Target, cingulin from Streptococcus sanguinis: MLDRKERQKLDDAHDLRLKQFFRAEVILDSRMEEFEQHSHGLMEKVMEAFRAVPDASASPYLYKLEENLHDYRKEYNGMIDDILEQRYHENRSYYQKLDEK

Starting antibody Fv: VH: EVQLEQSGAELMKPGASVKISCKATGYDSKFRYMEWIKQRPGHSLEWIGEIGPAFGFAYYNEKVKGKVTFTADASSNTAYMQLSSLTSEDSAVYYCARSRGGLAYWGQGTTLTVSS VL: DIELTQSPATLSVTPGDSVSLSCRASQSVENRLHWYQQKSHESPRLLIKYATQSVSGIPSRFSGSGSGTDFTLSINSVETEDFGVYFCQQDKSITETFGGGTKLDIK

Predicted structure:
Amino acid sequence: MLDRKERQKLDDAHDLRLKQFFRAEVILDSRMEEFEQHSHGLMEKVMEAFRAVPDASASPYLYKLEENLHDYRKEYNGMIDDILEQRYHENRSYYQKLDEK
Amino acid sequence: EVQLEQSGAELMKPGASVKISCKATGYDSKFRYMEWIKQRPGHSLEWIGEIGPAFGFAYYNEKVKGKVTFTADASSNTAYMQLSSLTSEDSAVYYCARSRGGLAYWGQGTTLTVSS
Amino acid sequence: DIELTQSPATLSVTPGDSVSLSCRASQSVENRLHWYQQKSHESPRLLIKYATQSVSGIPSRFSGSGSGTDFTLSINSVETEDFGVYFCQQDKSITETFGGGTKLDIK
Repeated sequence: MLDRKERQKLDDAHDLRLKQFFRAEVILDSRMEEFEQHSHGLMEKVMEAFRAVPDASASPYLYKLEENLHDYRKEYNGMIDDILEQRYHENRSYYQKLDEK
Repeated sequence: EVQLEQSGAELMKPGASVKISCKATGYDSKFRYMEWIKQRPGHSLEWIGEIGPAFGFAYYNEKVKGKVTFTADASSNTAYMQLSSLTSEDSAVYYCARSRGGLAYWGQGTTLTVSS
Repeated sequence: DIELTQSPATLSVTPGDSVSLSCRASQSVENRLHWYQQKSHESPRLLIKYATQSVSGIPSRFSGSGSGTDFTLSINSVETEDFGVYFCQQDKSITETFGGGTKLDIK
């Protein structure tokens, strides 16, 4: 059983690490949302620009923008799951320390 | 580690509709994305599409447009795939999967059999 | 769609042999090529990601090489537990695609 001071140090360190993981998660989610919105906005602008140009196709440029968005999503998926996994391990480690005698 | 638990096998008649579920358990408290894959017996894997409810998107392989609809319940961390107007060509094992540099997490599969 | 062509379709080997499985893309997928193993009645399992990167929990006898359009999965000293079907998959394009598979049979 931990004494009061040892328990407080353990709790404070745990709370700090959880806060850091939460901040990282929020930043990554915000960056993903911003990139989605900016990518779609740019696609709309490209389509508008090509509407007035006869016999020209926007398709190659739209495809490239879709590829970039897809690549960004895949990177985001990896990063967010890494953060979530680290949070899971932090929680397990914390409760194991509470159970140690 | 994420675990993906799918709903059970389905036996359906042609023309019917079916809804397959995939529940993510583990450390993800927000439902961010899910991918769906089809495998007919003796065939390769076919990517059906993905849903990202946290970011408001669903993307479908053109080959299944009009056949498949994705939905999700973020509060229960569950994704759904509905197939409509079933034919024998829809008989397959359906997987949900989640990317982490490639498809790192897979459900156990849901066998759909469509027979007259 | 980007077509992935795997060869050979079937490969029969004796445990202890080293083998190479090929995946060829119809256009460049850069390093966005991943390898999977599927045993009978099981879900696929990710073996190699981004063409060459190891995956936690996968035996070191599995390795990947290549970039662009030509990719290879190598298995050094095949074990009896390795038989099954191997798929490559690209996620460079928005419509992701899989190869047709290579069946690895134990002689």

The site was a helical, largely acidic surface, with E25, D29, D71, D81, D82 and E85 flanking H70, R73 and K74. Antibody residues carry H: or L: for the heavy or light chain and are numbered sequentially along each; target residues have no prefix. All structures and effects on binding are a prediction model's presumably reasonable guesses, not measurements.

The first design was H:Y27→N/H:R98→H/H:R100→N. The tyrosine had rested on L84 and Y88, while H:R98 formed a salt bridge with D81, and H:R100 with D82 and E85. Predicted affinity fell sharply, and the model could not place the antibody reliably. Removing two positive charges from an acidic patch was a plausible cause.

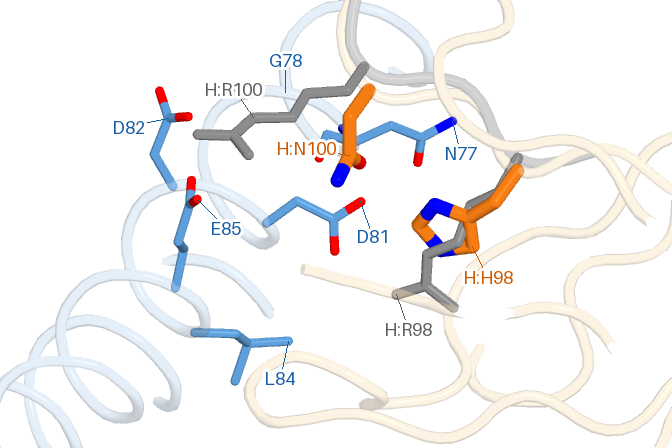
H:R100→N and H:R98→H overlaid on the earlier pose near D81, D82 and E85, with old side chains gray, new ones orange and target residues blue. Here and below, any dashes link polar atoms that lie close in one sampled model; the text follows the consensus of the predictions, so the two can differ.

H:R32→I/H:R100→W/L:D91→M also came from the starting antibody. H:R32 had paired with E25 and D29, H:R100 with D82 and E85, and L:D91 had contacted H70 and K74. This design underperformed badly in silico. No dependable pose emerged; the hydrophobic replacements probably could not compensate for the salt bridges.

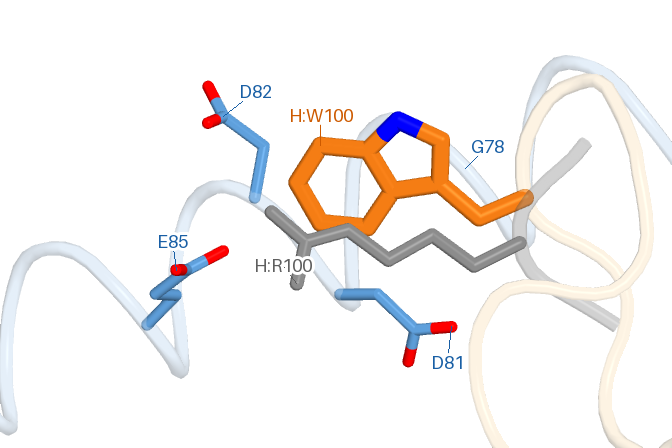
H:R100→W beside D81, D82 and E85.

In H:S99→V/L:K92→Y, the serine had only grazed K74, N77 and D81, and the lysine had paired with D71 while lying near the like-charged K64. The model judged binding much less likely and left the geometry uncertain. Losing the D71 pairing or putting valine among polar groups may have hurt.

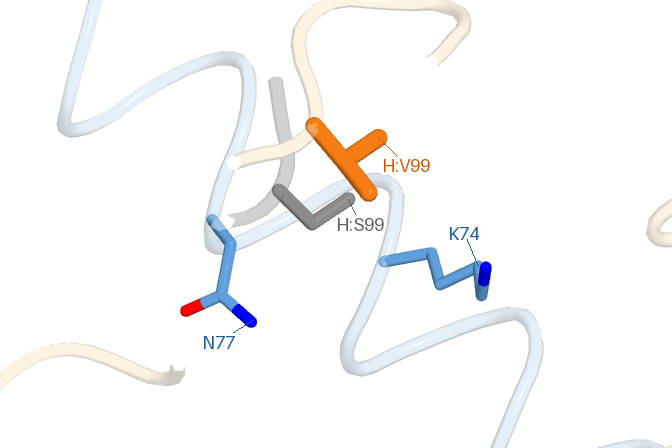
H:S99→V near K74 and N77.

H:D28→A/H:R100→Y/L:R32→S replaced an aspartate lying against L84, the arginine at D82 and E85, and another arginine paired with D71. It came out far behind in the prediction, leaving the start as the incumbent, or running best. Without a trustworthy pose, lost charge complementarity was only a likely explanation.

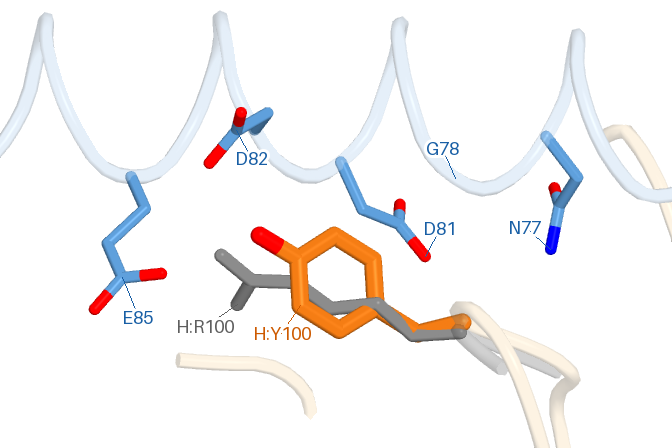
H:R100→Y beside D81, D82 and E85.

H:F57→Y/H:S99→E changed a phenylalanine resting on R73 and the serine skimming K74, N77 and D81. Predicted affinity rose sharply, and this became the incumbent. H:Y57 kept R73 and reached E36, while H:E99 formed a salt bridge with K74 and a hydrogen bond with N77. Elsewhere H:E50 also paired with K74, and H:R100 lost its bridge to E85. Glutamate's reach and charge seemed to suit this basic spot, although the two mutations were not tested separately.

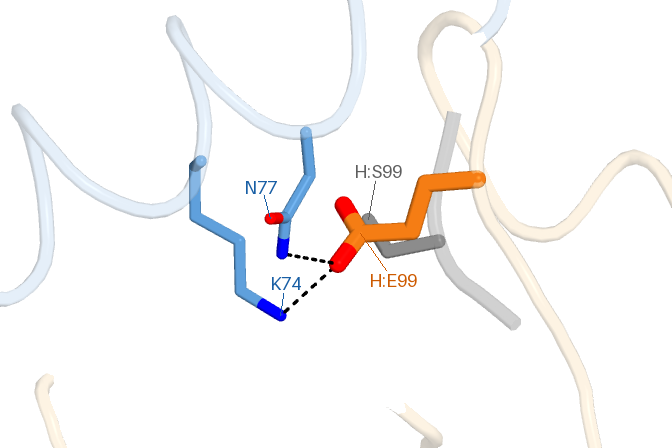
H:S99→E near K74 and N77.

Next, H:Y57→D/H:E99→S/L:E96→T removed the ring against E36 and R73 and two glutamates paired with K74. The combination was predicted to weaken binding greatly and gave no credible pose. K74 probably lost partners, and the new aspartate may have been repelled by E36.

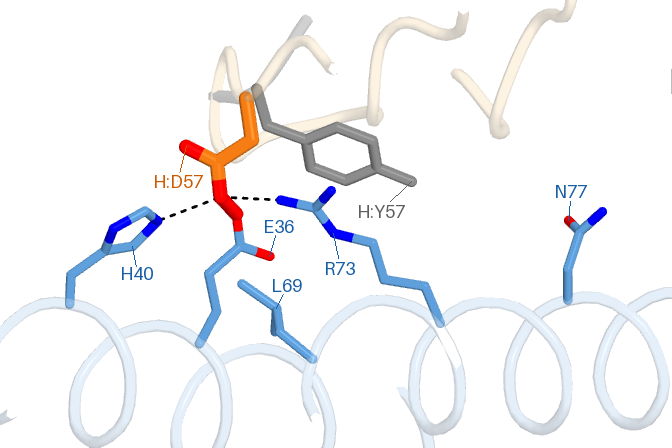
H:Y57→D among E36, H40, L69 and R73.

H:R32→Q/H:Y57→F/L:R32→S altered the arginine bridging E25 and D29, the tyrosine at E36 and R73, and the arginine bridging D71. In silico it fell far short of the incumbent. Its contacts could not be assigned, but glutamine and serine, polar yet uncharged, were presumably poor substitutes opposite carboxylates.

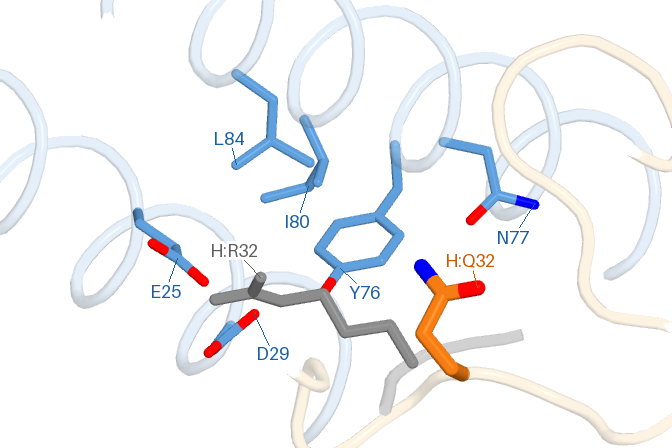
H:R32→Q near E25, D29, Y76 and I80.

H:D28→S/L:I94→M changed the aspartate at L84 and an isoleucine lying along Y63, E66 and E67. Predicted affinity was about level, and the incumbent stayed. Serine brushed L84 and R87, while methionine kept the isoleucine's neighbors and added H70. Both positions appeared to allow some latitude.

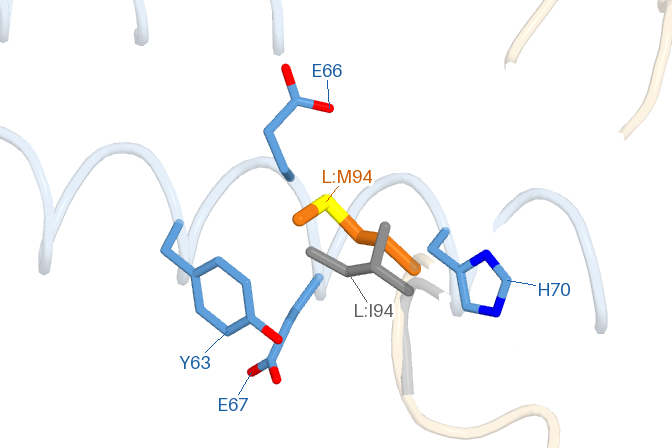
L:I94→M beside Y63, E66, E67 and H70.

H:D28→I/H:Y105→I replaced the same aspartate and a tyrosine hydrogen-bonded to E85. By the model, this design was much less likely to bind. Neither isoleucine kept a consistent contact, and the links from H:K30 to D29 and H:Y33 to D81 disappeared, though contacts with R73 were gained. Losing the tyrosine hydroxyl may have contributed to a wider loosening.

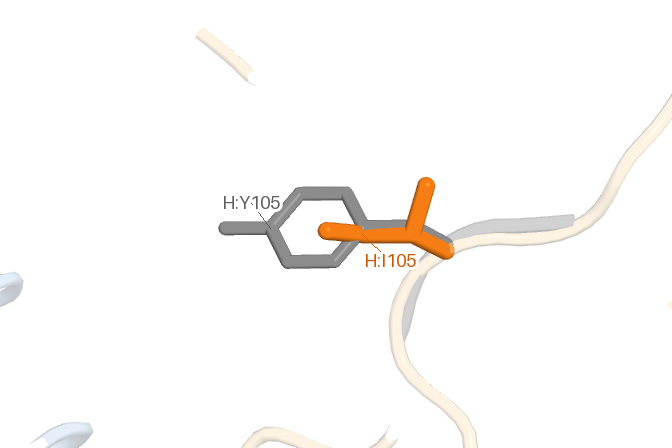
H:Y105→I, with the earlier antibody overlaid on the new pose and no target residue near enough to draw.

With L:R32→G/L:I94→L, the residues replaced were the salt-bridge partner of D71 and the isoleucine along Y63, E66 and E67. Predicted affinity dropped steeply, and the placement was unreliable. Glycine's lack of charge and added flexibility seemed likelier causes than the conservative leucine, though neither was isolated.

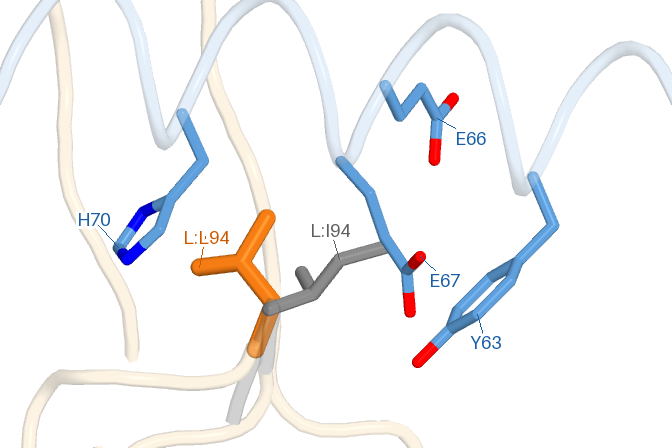
L:I94→L beside Y63, E66, E67 and H70.

H:D28→S/H:R100→P/L:I94→V revisited the aspartate at L84, the arginine paired with D82, and that same isoleucine. It trailed the incumbent by a wide margin in the prediction. Serine skimmed L84, valine kept the old contacts and added H70, and proline sat against G78 and D81. H:E50 lost its bridge to K74. Proline, which removes a charge and constrains the loop, was the main suspect, since H:S28 had been tolerated earlier.

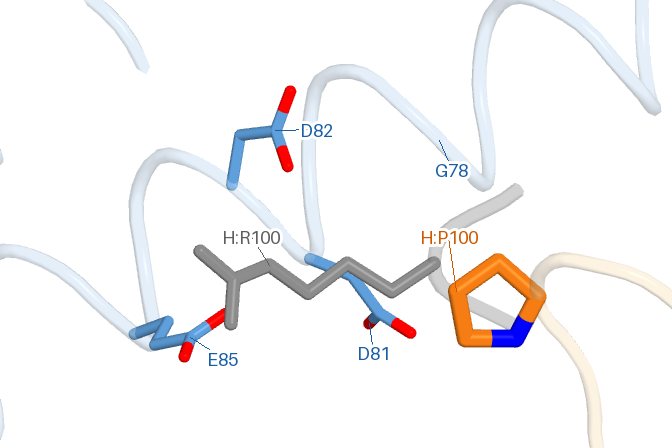
H:R100→P near G78, D81, D82 and E85.

In H:F31→L/H:P53→F/H:F55→N, only H:F55 had made steady contact, against M32, E33 and Y76. The design came out ahead in the prediction and became the incumbent. The pose shifted, and H:N55 hydrogen-bonded to E36, Q37 and the backbone of E33. H:Y33 gained a hydrogen bond to E36, while H:Y27 left L84. Asparagine's amide, both donor and acceptor, plausibly suited this polar patch. H:L31 and H:F53 made no steady contact but may have reshaped the loops.

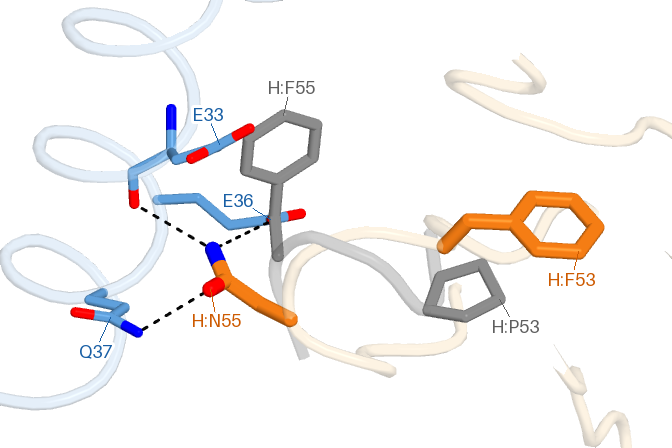
H:F55→N and H:P53→F with E33, E36 and Q37, the earlier antibody overlaid on the new pose.

H:E50→Y/H:R100→S/L:E96→D changed residues that now formed salt bridges with R73, with D81 and E85, and with K74, respectively. Binding was predicted to weaken markedly. Tyrosine still lay against R73, serine hydrogen-bonded to D81, and aspartate merely brushed H70. H:Y59 also lost its hydrogen bonds to E36 and H40. Neutral contacts apparently could not replace the ion pairs, and aspartate seemed too short to reach K74.

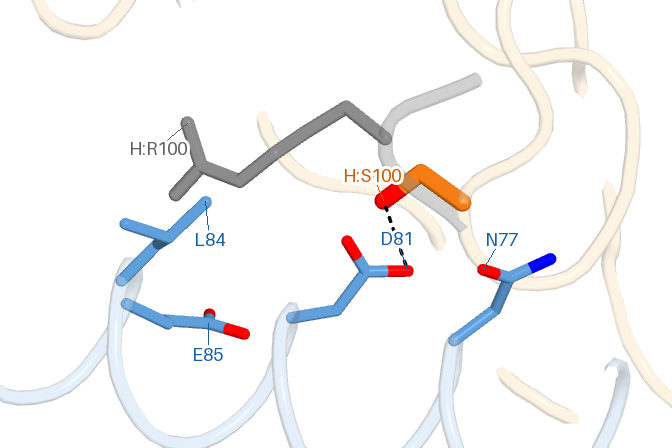
H:R100→S near D81, L84 and E85.

Before L:R32→K/L:S93→G, the arginine touched K74 and paired with E75, and the serine made a backbone hydrogen bond to H70. The design roughly tied in silico and was not carried forward. Those contacts survived, and salt bridges appeared from L:D91 to K74 and L:K92 to D71 without evident benefit. Lysine presumably supplied the necessary charge, and a backbone bond needs no side chain.

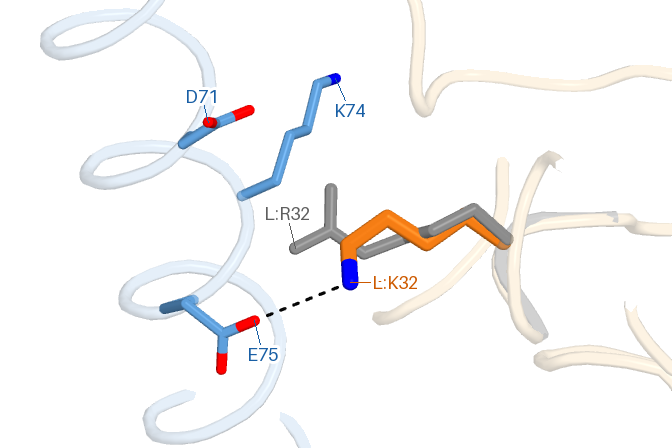
L:R32→K beside D71, K74 and E75.

H:N55→H/H:E99→S replaced the amide bonded to E33, E36 and Q37 and the glutamate at K74 and N77. Predicted affinity fell a long way. Histidine leaned on M32, E36 and Y76 without those hydrogen bonds, and serine hardly reached the target. New salt bridges from H:E35 to K74 and L:R32 to D71 apparently did not offset the losses.

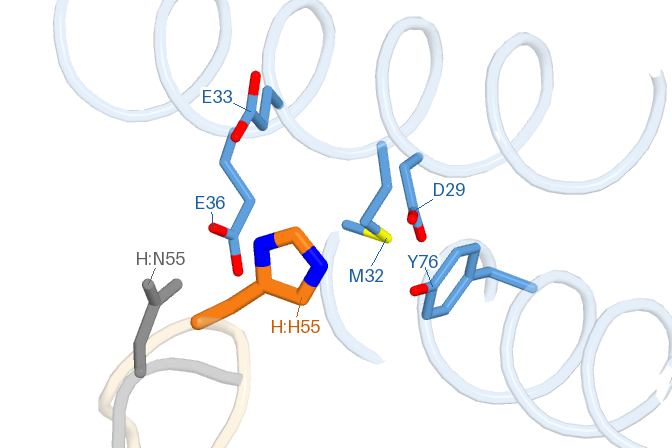
H:N55→H near M32, E33, E36 and Y76, the earlier antibody overlaid on the new pose.

For H:D28→W/H:R32→M/L:I94→T, the aspartate had no steady partner, the arginine engaged E25, D29, Y76 and I80, and the isoleucine touched Y63, E66, E67 and H70. The design underperformed heavily in silico. Neither tryptophan nor methionine held a contact, and threonine kept only E67 and H70. Loss of the arginine's network was the likeliest cause, perhaps compounded by the smaller threonine.

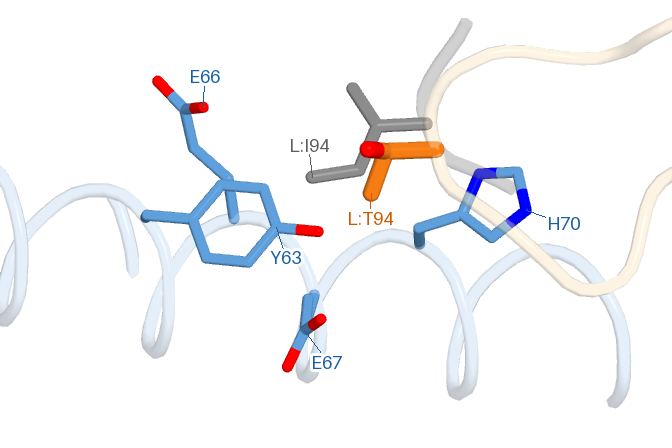
L:I94→T beside Y63, E66, E67 and H70.

The best design overall carried H:F31→L/H:P53→F/H:F55→N/H:F57→Y/H:S99→E. It had a confidently modelled interface and came out far ahead of the start in the prediction.

Its sequence: VH: EVQLEQSGAELMKPGASVKISCKATGYDSKLRYMEWIKQRPGHSLEWIGEIGFANGYAYYNEKVKGKVTFTADASSNTAYMQLSSLTSEDSAVYYCARERGGLAYWGQGTTLTVSS VL: DIELTQSPATLSVTPGDSVSLSCRASQSVENRLHWYQQKSHESPRLLIKYATQSVSGIPSRFSGSGSGTDFTLSINSVETEDFGVYFCQQDKSITETFGGGTKLDIK

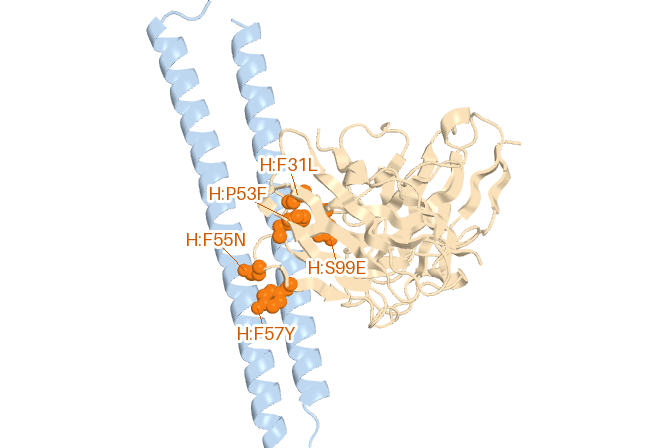
The final complex, with the target pale blue, the antibody pale orange and side chains that differ from the start as orange spheres.

The predictions favored matching charge patch by patch, though mutations always came in groups, so individual roles remained inferences. Acidic patches called for long basic side chains: H:K30 at D29, H:R32 at E25 and D29, H:R100 and L:K49 at D81 and E85, and arginine or lysine at L:32 by E75. The basic center called for glutamates, with H:E99 and L:E96 at K74 and H:E50 at R73.

Around E36, Q37 and H40, the model favored the amide of H:N55 and the tyrosines H:Y33, H:Y57 and H:Y59. The light chain held H70 through backbone hydrogen bonds, with isoleucine or methionine at L:94 alongside. The combinations to avoid, by the model, were those that neutralized the interface arginines, shortened or neutralized the glutamates facing K74, or gave up the hydrogen bonds of H:N55.